An arginine projects from a helix of the target, a PCI domain-containing protein from Pentapetalae, and forms a salt bridge with a glutamate of the starting antibody Fv. Around it, the heavy chain (HC) lies against the helical surface, while the light chain (LC) meets a neighboring charged loop.

Target sequence: MDMHIELYYCRFEAFKILAKNYLNLDSHLLLGEIETLLEETNMTPADVAENLMVKDGVDGSLKGLIRALEQMKLNQHSDEQEKEINK

Starting design: VH: QVQLLESGGKLVKPGGSLRLSCAASGFTFSNYEMIWIRQAPGKGLEWISYISAILGVTIYADSLMGRFTISRDNAKNSLYLQMNSLRTEDTAVYYCARSPIPRTGAVFYFGGIDHWGQGTLVTVSS VL: DIVMTQSPLSLPVTPGEPASISCRSSQSLLSSNGIIFLEWYLQKPGQSPQLLIYLVSNRFSGVPDRFSGSGSGTDFTLKISRVEAEDAGVYYCMQDSYDTETFGGGTKVEIK

The two are predicted to dock like this:
């Protein structure tokens, strides 16, 4: 039950594990922004990890994830509007 | 019919400030990341800064050390570069450029710089 | 910052002959997920630069198949199988695998 939810969408606690594993990161100015975006988006932990690894710099990796989460949020909003029209 | 048109380049004195503009047309501006690149007379290309499409996440070349600020106004299809504390070595043609955001599912990559403006000349001299 | 070093600085070429341009990075450009953001640009005389190659070897739309890119790690090559007069200009490599983007110093291709 809990395994299924964990595999579907990445939340901040799972992200912190990924950030530690892939970036060796414990704290950063951008973590608050990422926490907010992860609560507002539907990205799997696998996809979060891949977006963190697109570039190799710590700042670049976190900024890349932020832009990816924002793009996902816009796509979710667009999809919801399309579904509402087609009802 | 993609067009990027830089403006605002002129002669300024060292220590001065200048704001460059870039007007975009022929594409959905908010779908693209934007970049400033400069080229000193007779020299090669130097990347200056990047701004993401929506949130305006910015990255700067280390050599600028906080003297320049990139910004965008998606409602006006415009990109800006605010340049402060200008030095003679900032003399260059400044190019506005765009980059697509390729994706595979929920993973977003960096595309090449697929269109460049004509450039605007900034001269910093006493 | 990553330093990108190009050679040669100047390359005179007879029309119809091949040309080869080298680009070397100060650090490996291979990201953790196996992607290399290495691009090639051409700036023809009096013009703005134009994209030729992205992701090491992919030709941008409209770029003739006489252009090819290759390489891995720190060493990259742009080849022109048969140089034409319109290929004259300065060629730049560029990396986007780290926080900042950096260009090589350029290689001027001159048609003899």
């Amino acid at each position: 039950m809990d395994m299924h939810i964990e595999l579907y969408y990445c939340r901040f606690e799972a992200f912190k594990i990924l950030a530690k594993n892939y970036l060796n990161l414990d704290s950063h100015l951008l973590l608050g922004e990422i926490e907010t975006l992860l609560e507002e988006t539907n990205m799997t932990p696998a996809d979060v990890a891949e977006n963190l690894m697109v570039k190799d710099g710590v700042d670049g990796s976190l900024k890349g994830l932020i832009r990816a989460l924002e793009q996902m949020k816009l796509n979710q909003h667009s999809d919801e509007q399309e579904k509402e029209i087609n009802k | 019919q993609v067009q990027l048109l830089e403006s605002g380049g002129k002669l300024v004195k060292p220590g001065g400030s200048l704001r460059l503009s870039c007007a975009a047309s022929g594409f959905t501006f908010s779908n693209y990341e934007m970049i400033w690149i400069r080229q000193a007379p007779g020299k090669g290309l130097e990347w200056i800064s990047y701004i993401s499409a929506i949130l305006g996440v910015t990255i700067y070349a280390d050599s600028l050390m906080g003297r320049f600020t990139i910004s965008r106004d998606n409602a006006k299809n415009s990109l800006y570069l605010q340049m402060n504390s200008l030095r003679t070595e900032d003399t260059a043609v400044y190019y506005c450029a765009r980059s697509p955001i390729p994706r595979t599912g929920a993973v977003f990559y960096f595309g090449g710089i697929d269109h460049w403006g004509q450039g605007t000349l900034v001269t910093v001299s006493s | 910052d990553i330093v990108m070093t190009q050679s040669p600085l100047s390359l005179p070429v007879t029309p119809g002959e091949p040309a080869s341009i080298s680009c070397r990075s100060s650090q490996s450009l291979l990201s953790s997920n196996g992607i290399i953001f290495l691009e090639w640009y051409l700036q023809k005389p009096g013009q703005s630069p134009q994209l030729l190659i992205y992701l090491v070897s992919n030709r941008f739309s409209g770029v003739p198949d006489r252009f090819s890119g290759s390489g891995s790690g720190t060493d990259f090559t742009l080849k022109i199988s048969r140089v034409e007069a319109e290929d004259a200009g300065v060629y730049y490599c560029m990396q986007d695998s780290y926080d900042t983007e950096t260009f090589g110093g350029g290689t001027k291709v001159e048609i003899k």

The arginine is Arg67, and its partner is HC Glu33. Binder residues are marked HC or LC, and unmarked residues belong to the target. Numbering runs sequentially along each chain and follows no antibody scheme. All structures and binding outcomes described here come from computation, not measurement.

## Mutant 1: LC position 99

LC D99A is predicted to favor binding to the target. In CDR-L3, LC Asp99 sits close to the like charge of Asp59. Alanine keeps that contact without the charge and gains a backbone hydrogen bond to Lys63, so relief of repulsion is the likely benefit. The mutant becomes the running best.

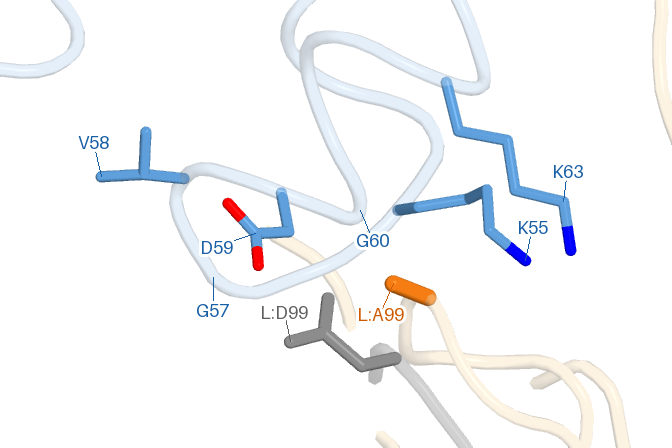
LC D99A near Asp59 and Lys63, with the old side chain in gray, the new one in orange and target residues in blue. Dashes in these pictures mark polar contacts in a single prediction; the discussion ignores those that don't recur across predictions.

## Mutant 2: HC position 111

The HC G111D variant seems, by prediction, to bind more strongly than the running best. The CDR-H3 glycine has no lasting contact with the target, whereas aspartate forms salt bridges with Lys55 and Arg67. Its carboxylate probably helps by engaging the target's loop and helix at once. The mutation is carried forward.

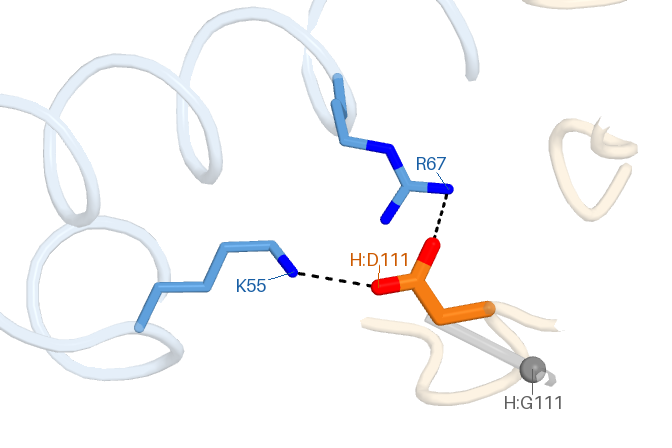
HC G111D with target residues Lys55 and Arg67.

## Mutant 3: CDR-H1, L1 and L3

If HC S30V is tested with LC L29I, S31T and S97K, the mutant should come out far behind the running best. LC Lys97 gains a salt bridge to Asp56, but LC Thr31 loses the serine's hydrogen bonds to the backbone of Met53 and Val54, and its neighbors lose theirs to Met53. Disturbance of CDR-L1 may outweigh the new charge pair.

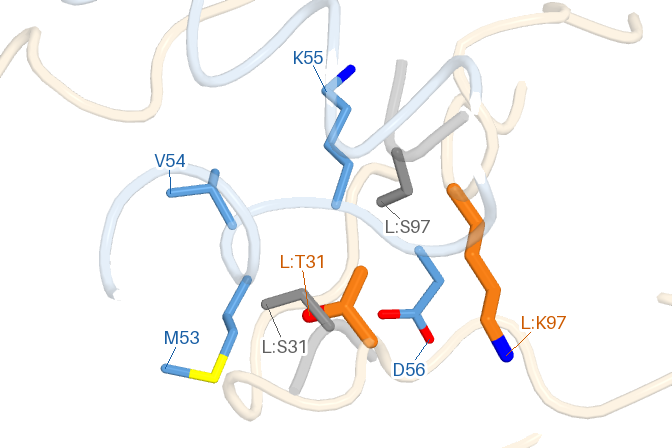
LC S31T and S97K beside Met53, Val54, Lys55 and Asp56.

## Mutant 4: HC position 57

When introduced into this binder, HC V57L is predicted to impair binding. The CDR-H2 valine rests against the target's Glu33 and Ile66. Leucine keeps Ile66 but trades Glu33 for Leu30 and Lys63, while HC Leu55 leaves Thr36. The longer side chain may shift the loop.

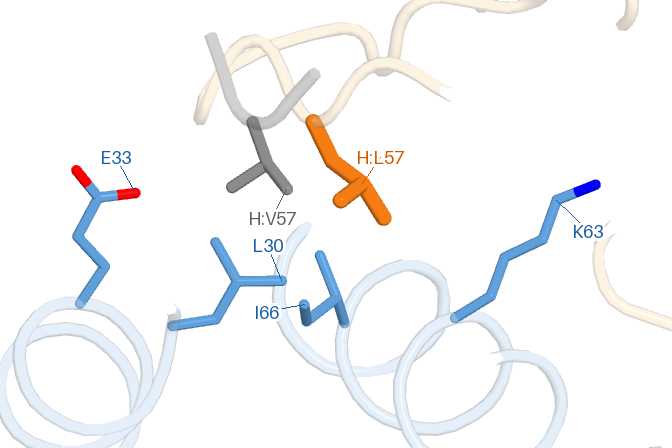
HC V57L among target residues Leu30, Glu33, Lys63 and Ile66.

## Mutant 5: CDR-H2, H3 and L3

For HC S52Y, P102Y and D111S with LC Y98V, the prediction is strongly unfavorable. The complex cannot be modelled reliably, so the new contacts are unknown. The mutations remove the HC Ser52 hydroxyl that bonds to Glu70 and the HC Asp111 charge that pairs with Lys55 and Arg67, both plausible costs.

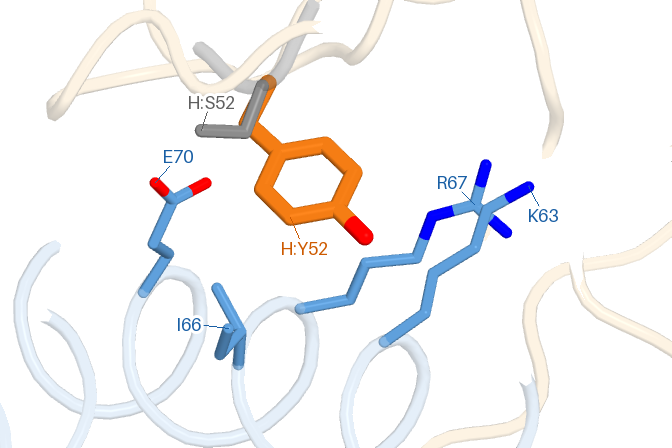
The site of HC S52Y, with Lys63, Ile66, Arg67 and Glu70.

## Mutant 6: LC position 98

In the model, the LC Y98F variant appears to bind about as strongly as the running best. Either ring lies against Asp56, suggesting that the tyrosine hydroxyl is dispensable. A backbone hydrogen bond from HC Phe108 to Asn51 appears without evident benefit, and the tyrosine stays.

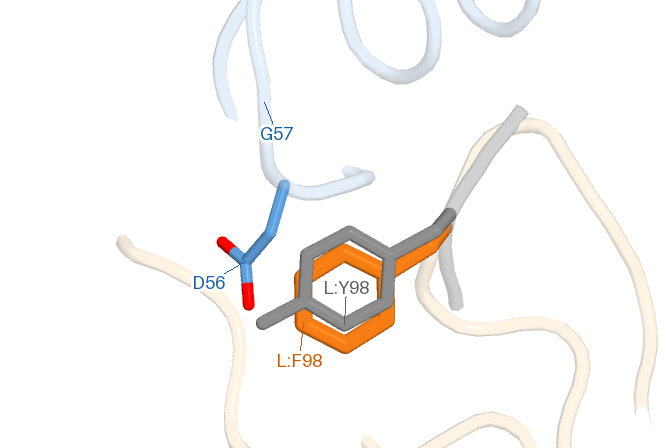
LC Y98F beside Asp56 and Gly57.

## Mutant 7: CDR-H2, H3 and L1

Tested together, HC L55R, G56L and R103L and LC S31N should fall behind the running best. HC Arg55 gains a salt bridge to the target's Glu33. However, HC Leu103 gives up hydrogen bonds to Asn75 and Ser78, and LC Asn31 retains the backbone of Val54 as a partner but not that of Met53. Either loss could contribute.

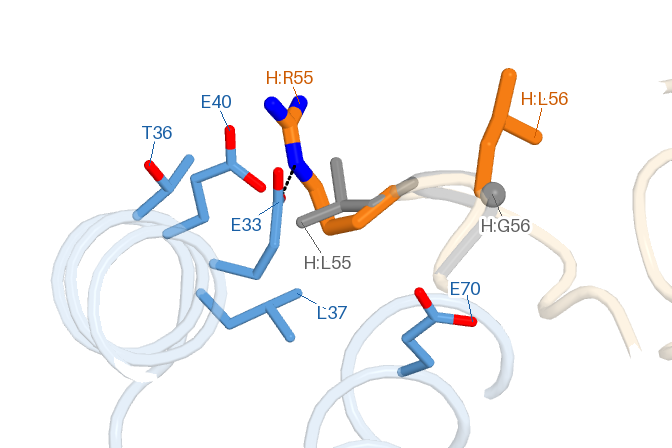
HC L55R and G56L with target residues Glu33, Thr36, Leu37 and Glu70.

## Mutant 8: HC position 53

Introducing HC A53H is expected to weaken binding. The histidine preserves this CDR-H2 position's backbone hydrogen bond to Glu70 and adds packing against Glu70 and Leu74. These contacts do not explain the decline.

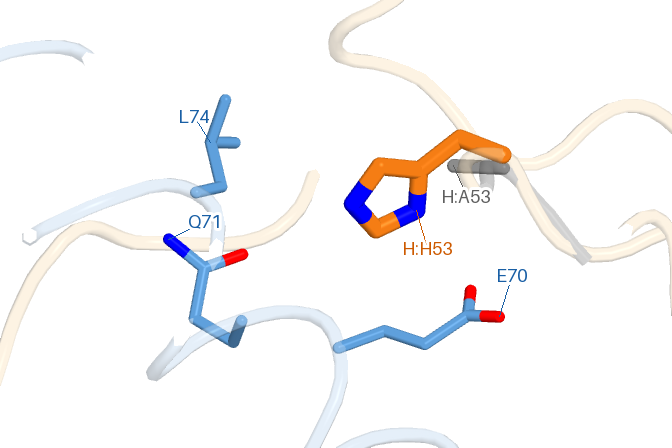
HC A53H near Glu70, Gln71 and Leu74.

## Mutant 9: CDR-H1, H2, L1 and L3

HC E33D and S52F with LC N33Y and Y98W are computed to be highly unfavorable. HC Asp33 still pairs with Arg67 but lies near the like charge of Glu70. HC Phe52 replaces a hydrogen bond to Glu70 with packing, and HC Leu55 also loses its bond to that residue. The new LC rings reach Glu50 and Gly57, apparently too little to offset poorer surroundings for Glu70.

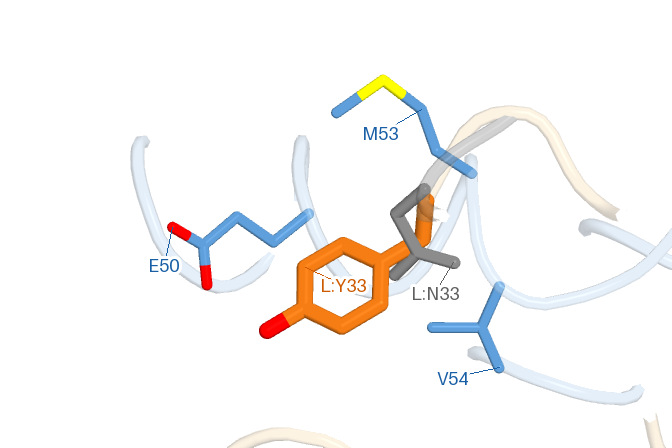
LC N33Y with Glu50, Met53 and Val54.

## Mutant 10: HC position 54

The HC I54L variant seems to match the running best in predicted affinity. Both isomers make a backbone hydrogen bond to Glu70 and lie against Glu70, Lys73 and Leu74. This stretch of helix appears to accept either branching pattern, and isoleucine is retained.

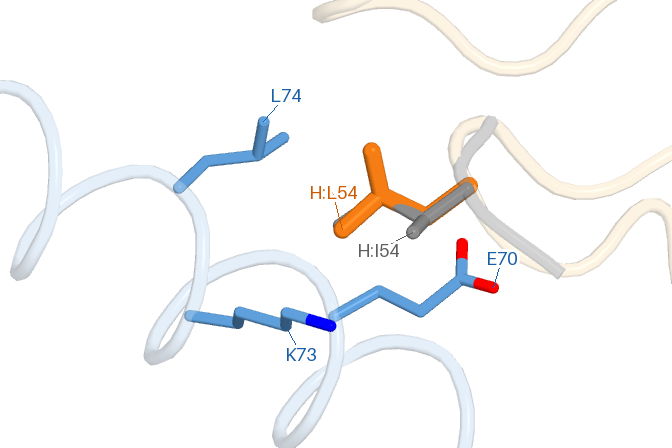
HC I54L against Glu70, Lys73 and Leu74.

## Mutant 11: CDR-H3 and L3

If HC P102I, V107I and D111N are tested with LC E101H, the result should trail the running best by a wide margin. HC Asn111 loses the salt bridges to Lys55 and Arg67, and LC His101 offers Lys63 a hydrogen bond in place of a salt bridge. HC Ile102 leaves Gln71, while HC Ile107 stays on Glu50. Lost charge pairing is the likeliest cause.

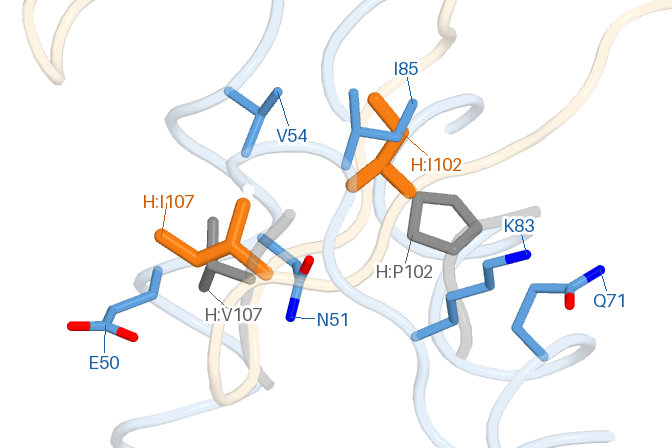
HC V107I and P102I with Glu50, Asn51, Val54 and Gln71.

## Mutant 12: CDR-H1, H2 and L3

When introduced together, HC E33D, L55S and I59T and LC Y98L are predicted to impair binding severely. No dependable structure emerges. The HC mutations shorten side chains that contact Arg67, the patch around Leu37, and Lys63, respectively, but their separate effects cannot be resolved.

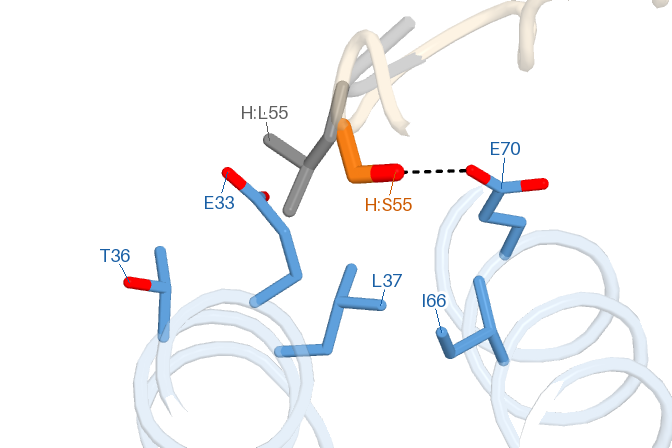
The site of HC L55S, with target residues Glu33, Thr36, Leu37 and Glu70.

## Mutant 13: HC position 59

For HC I59Q, the computed effect on binding is strongly unfavorable. The CDR-H2 isoleucine lies against Lys63, which glutamine only grazes. A lysine has a long hydrocarbon stem beneath its charge, and a nonpolar neighbor probably supports that stem better than an amide does.

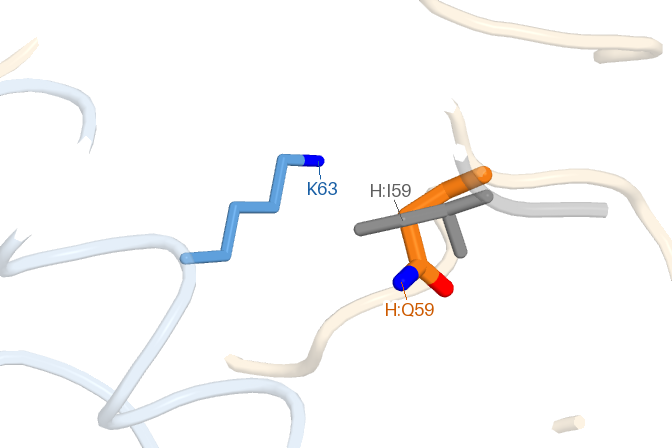
HC I59Q beside Lys63.

## Mutant 14: CDR-H2 and H3

The variant with HC I54L, I59D, R103H and V107R appears in the model to bind far less strongly than the running best. HC Asp59 and HC Arg107 exchange packing for salt bridges with Lys63 and Glu50, respectively. HC Tyr50 loses Lys63, HC His103 loses Asn75 and Ser78, and HC Leu54 keeps its position's contacts. Charged groups are costly to strip of water, so the new pairs may not repay the lost packing.

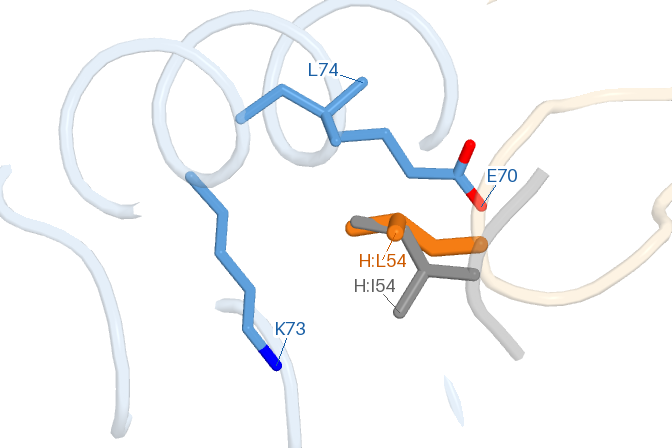
HC I54L with Glu70, Lys73 and Leu74.

## Mutant 15: LC position 33

If LC N33L is tested, it should come out level with the running best. Leucine keeps the main-chain hydrogen bond with Met53, remains against Met53 and Val54, and also reaches Glu50. A bond between backbones needs no particular side chain, which may explain the tolerance. Asparagine is kept.

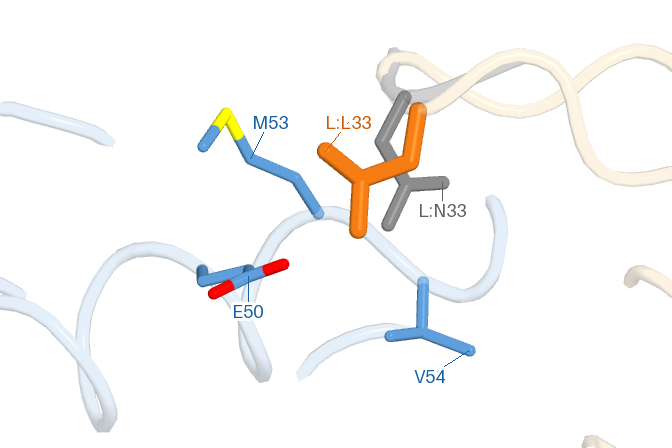
LC N33L near Glu50, Met53 and Val54.

## Mutant 16: CDR-H3

Introduced as a set, HC P100F, I101L, P102F and A106W are predicted to improve binding. HC Trp106 keeps the backbone hydrogen bond to Asn51 and lies against Met72 and Asn75, whereas alanine touches Asp47. HC Leu101 retains Gln71 but not Leu74, and neither phenylalanine makes a lasting contact. The backbone bond from HC Pro102 to Gln71 disappears, while HC Asn31 gains one to Gln71 and HC Phe108 one to Asn51.

The broad indole ring and a reshaped loop are both plausible causes, though neither is isolated. The whole set enters the running best.

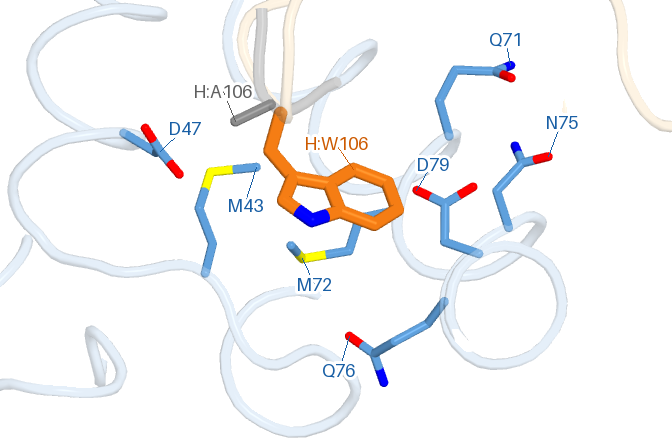
HC A106W with Asp47, Gln71, Met72 and Asn75.

## Mutant 17: LC position 98

LC Y98E has essentially no predicted effect on binding. Glutamate lies against Asp56 as tyrosine does, despite the like charge. LC Ser31 loses contacts with Val54 and Lys55, suggesting that not all its interactions are essential. The mutation is not adopted.

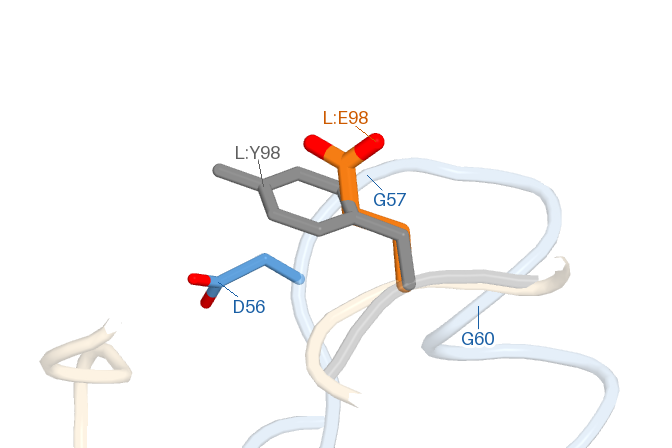
LC Y98E beside Asp56, Gly57 and Gly60.

## Mutant 18: CDR-H1, H2, L1 and L3

With HC S30H and S52L and LC S31D and S97R, modelled binding seems much weaker than that of the running best. HC Leu52 touches Ile66 and Arg67 but forfeits the hydrogen bond to Glu70. LC Asp31 only brushes Met53 and Val54, and its neighbors release Met53. These losses probably outweigh the new bond from LC Arg97 to the backbone of Val54.

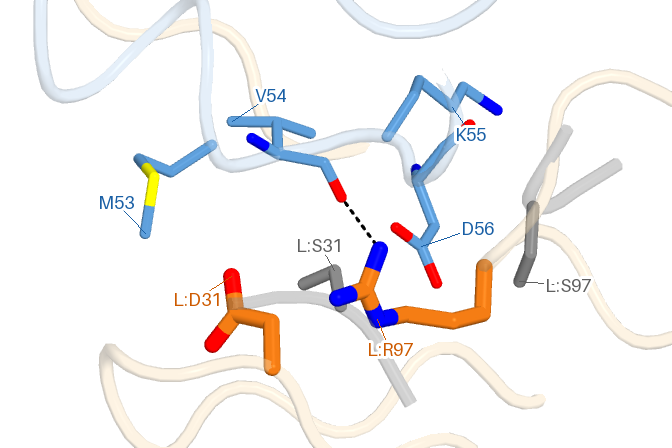
LC S97R and S31D with Met53, Val54, Lys55 and Asp56.

## The resulting interface

The best design overall is mutant 16, which carries LC D99A and HC P100F, I101L, P102F, A106W and G111D. It is predicted to bind far better than the starting design, and its interface is modelled with confidence.

Final design: VH: QVQLLESGGKLVKPGGSLRLSCAASGFTFSNYEMIWIRQAPGKGLEWISYISAILGVTIYADSLMGRFTISRDNAKNSLYLQMNSLRTEDTAVYYCARSFLFRTGWVFYFDGIDHWGQGTLVTVSS VL: DIVMTQSPLSLPVTPGEPASISCRSSQSLLSSNGIIFLEWYLQKPGQSPQLLIYLVSNRFSGVPDRFSGSGSGTDFTLKISRVEAEDAGVYYCMQDSYATETFGGGTKVEIK

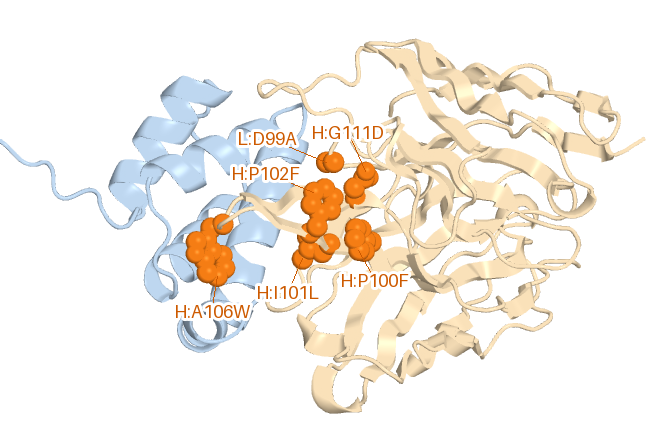
The final complex, with the target in pale blue, the binder in pale orange and side chains that differ from the start as orange spheres.

The predictions favor carboxylates facing the target's basic residues. HC Glu33 meets Arg67, LC Asp96 meets Lys55 and Lys63, and LC Glu101 meets Lys63. HC Asp111 is also favored, although the salt bridges it makes on introduction are not evident in the final model. Near Asp59, a neutral alanine at LC 99 is preferred to an acid.

Around these charges, the predictions favor closely fitted nonpolar side chains: HC Ile59 against Lys63, HC Val57 against Ile66, isoleucine or leucine at HC 54, and the remodelled CDR-H3 with its tryptophan on Met72. Serine appears to suit HC 52, facing Glu70, and LC 31, facing the backbone of Met53 and Val54, though that evidence comes only from combined mutations. LC 33 and LC 98 tolerate some variation.

The predictions argue against extra bulk at HC 52, 53 or 57, a polar residue at HC 59, and giving up established packing or hydrogen bonds for a new salt bridge.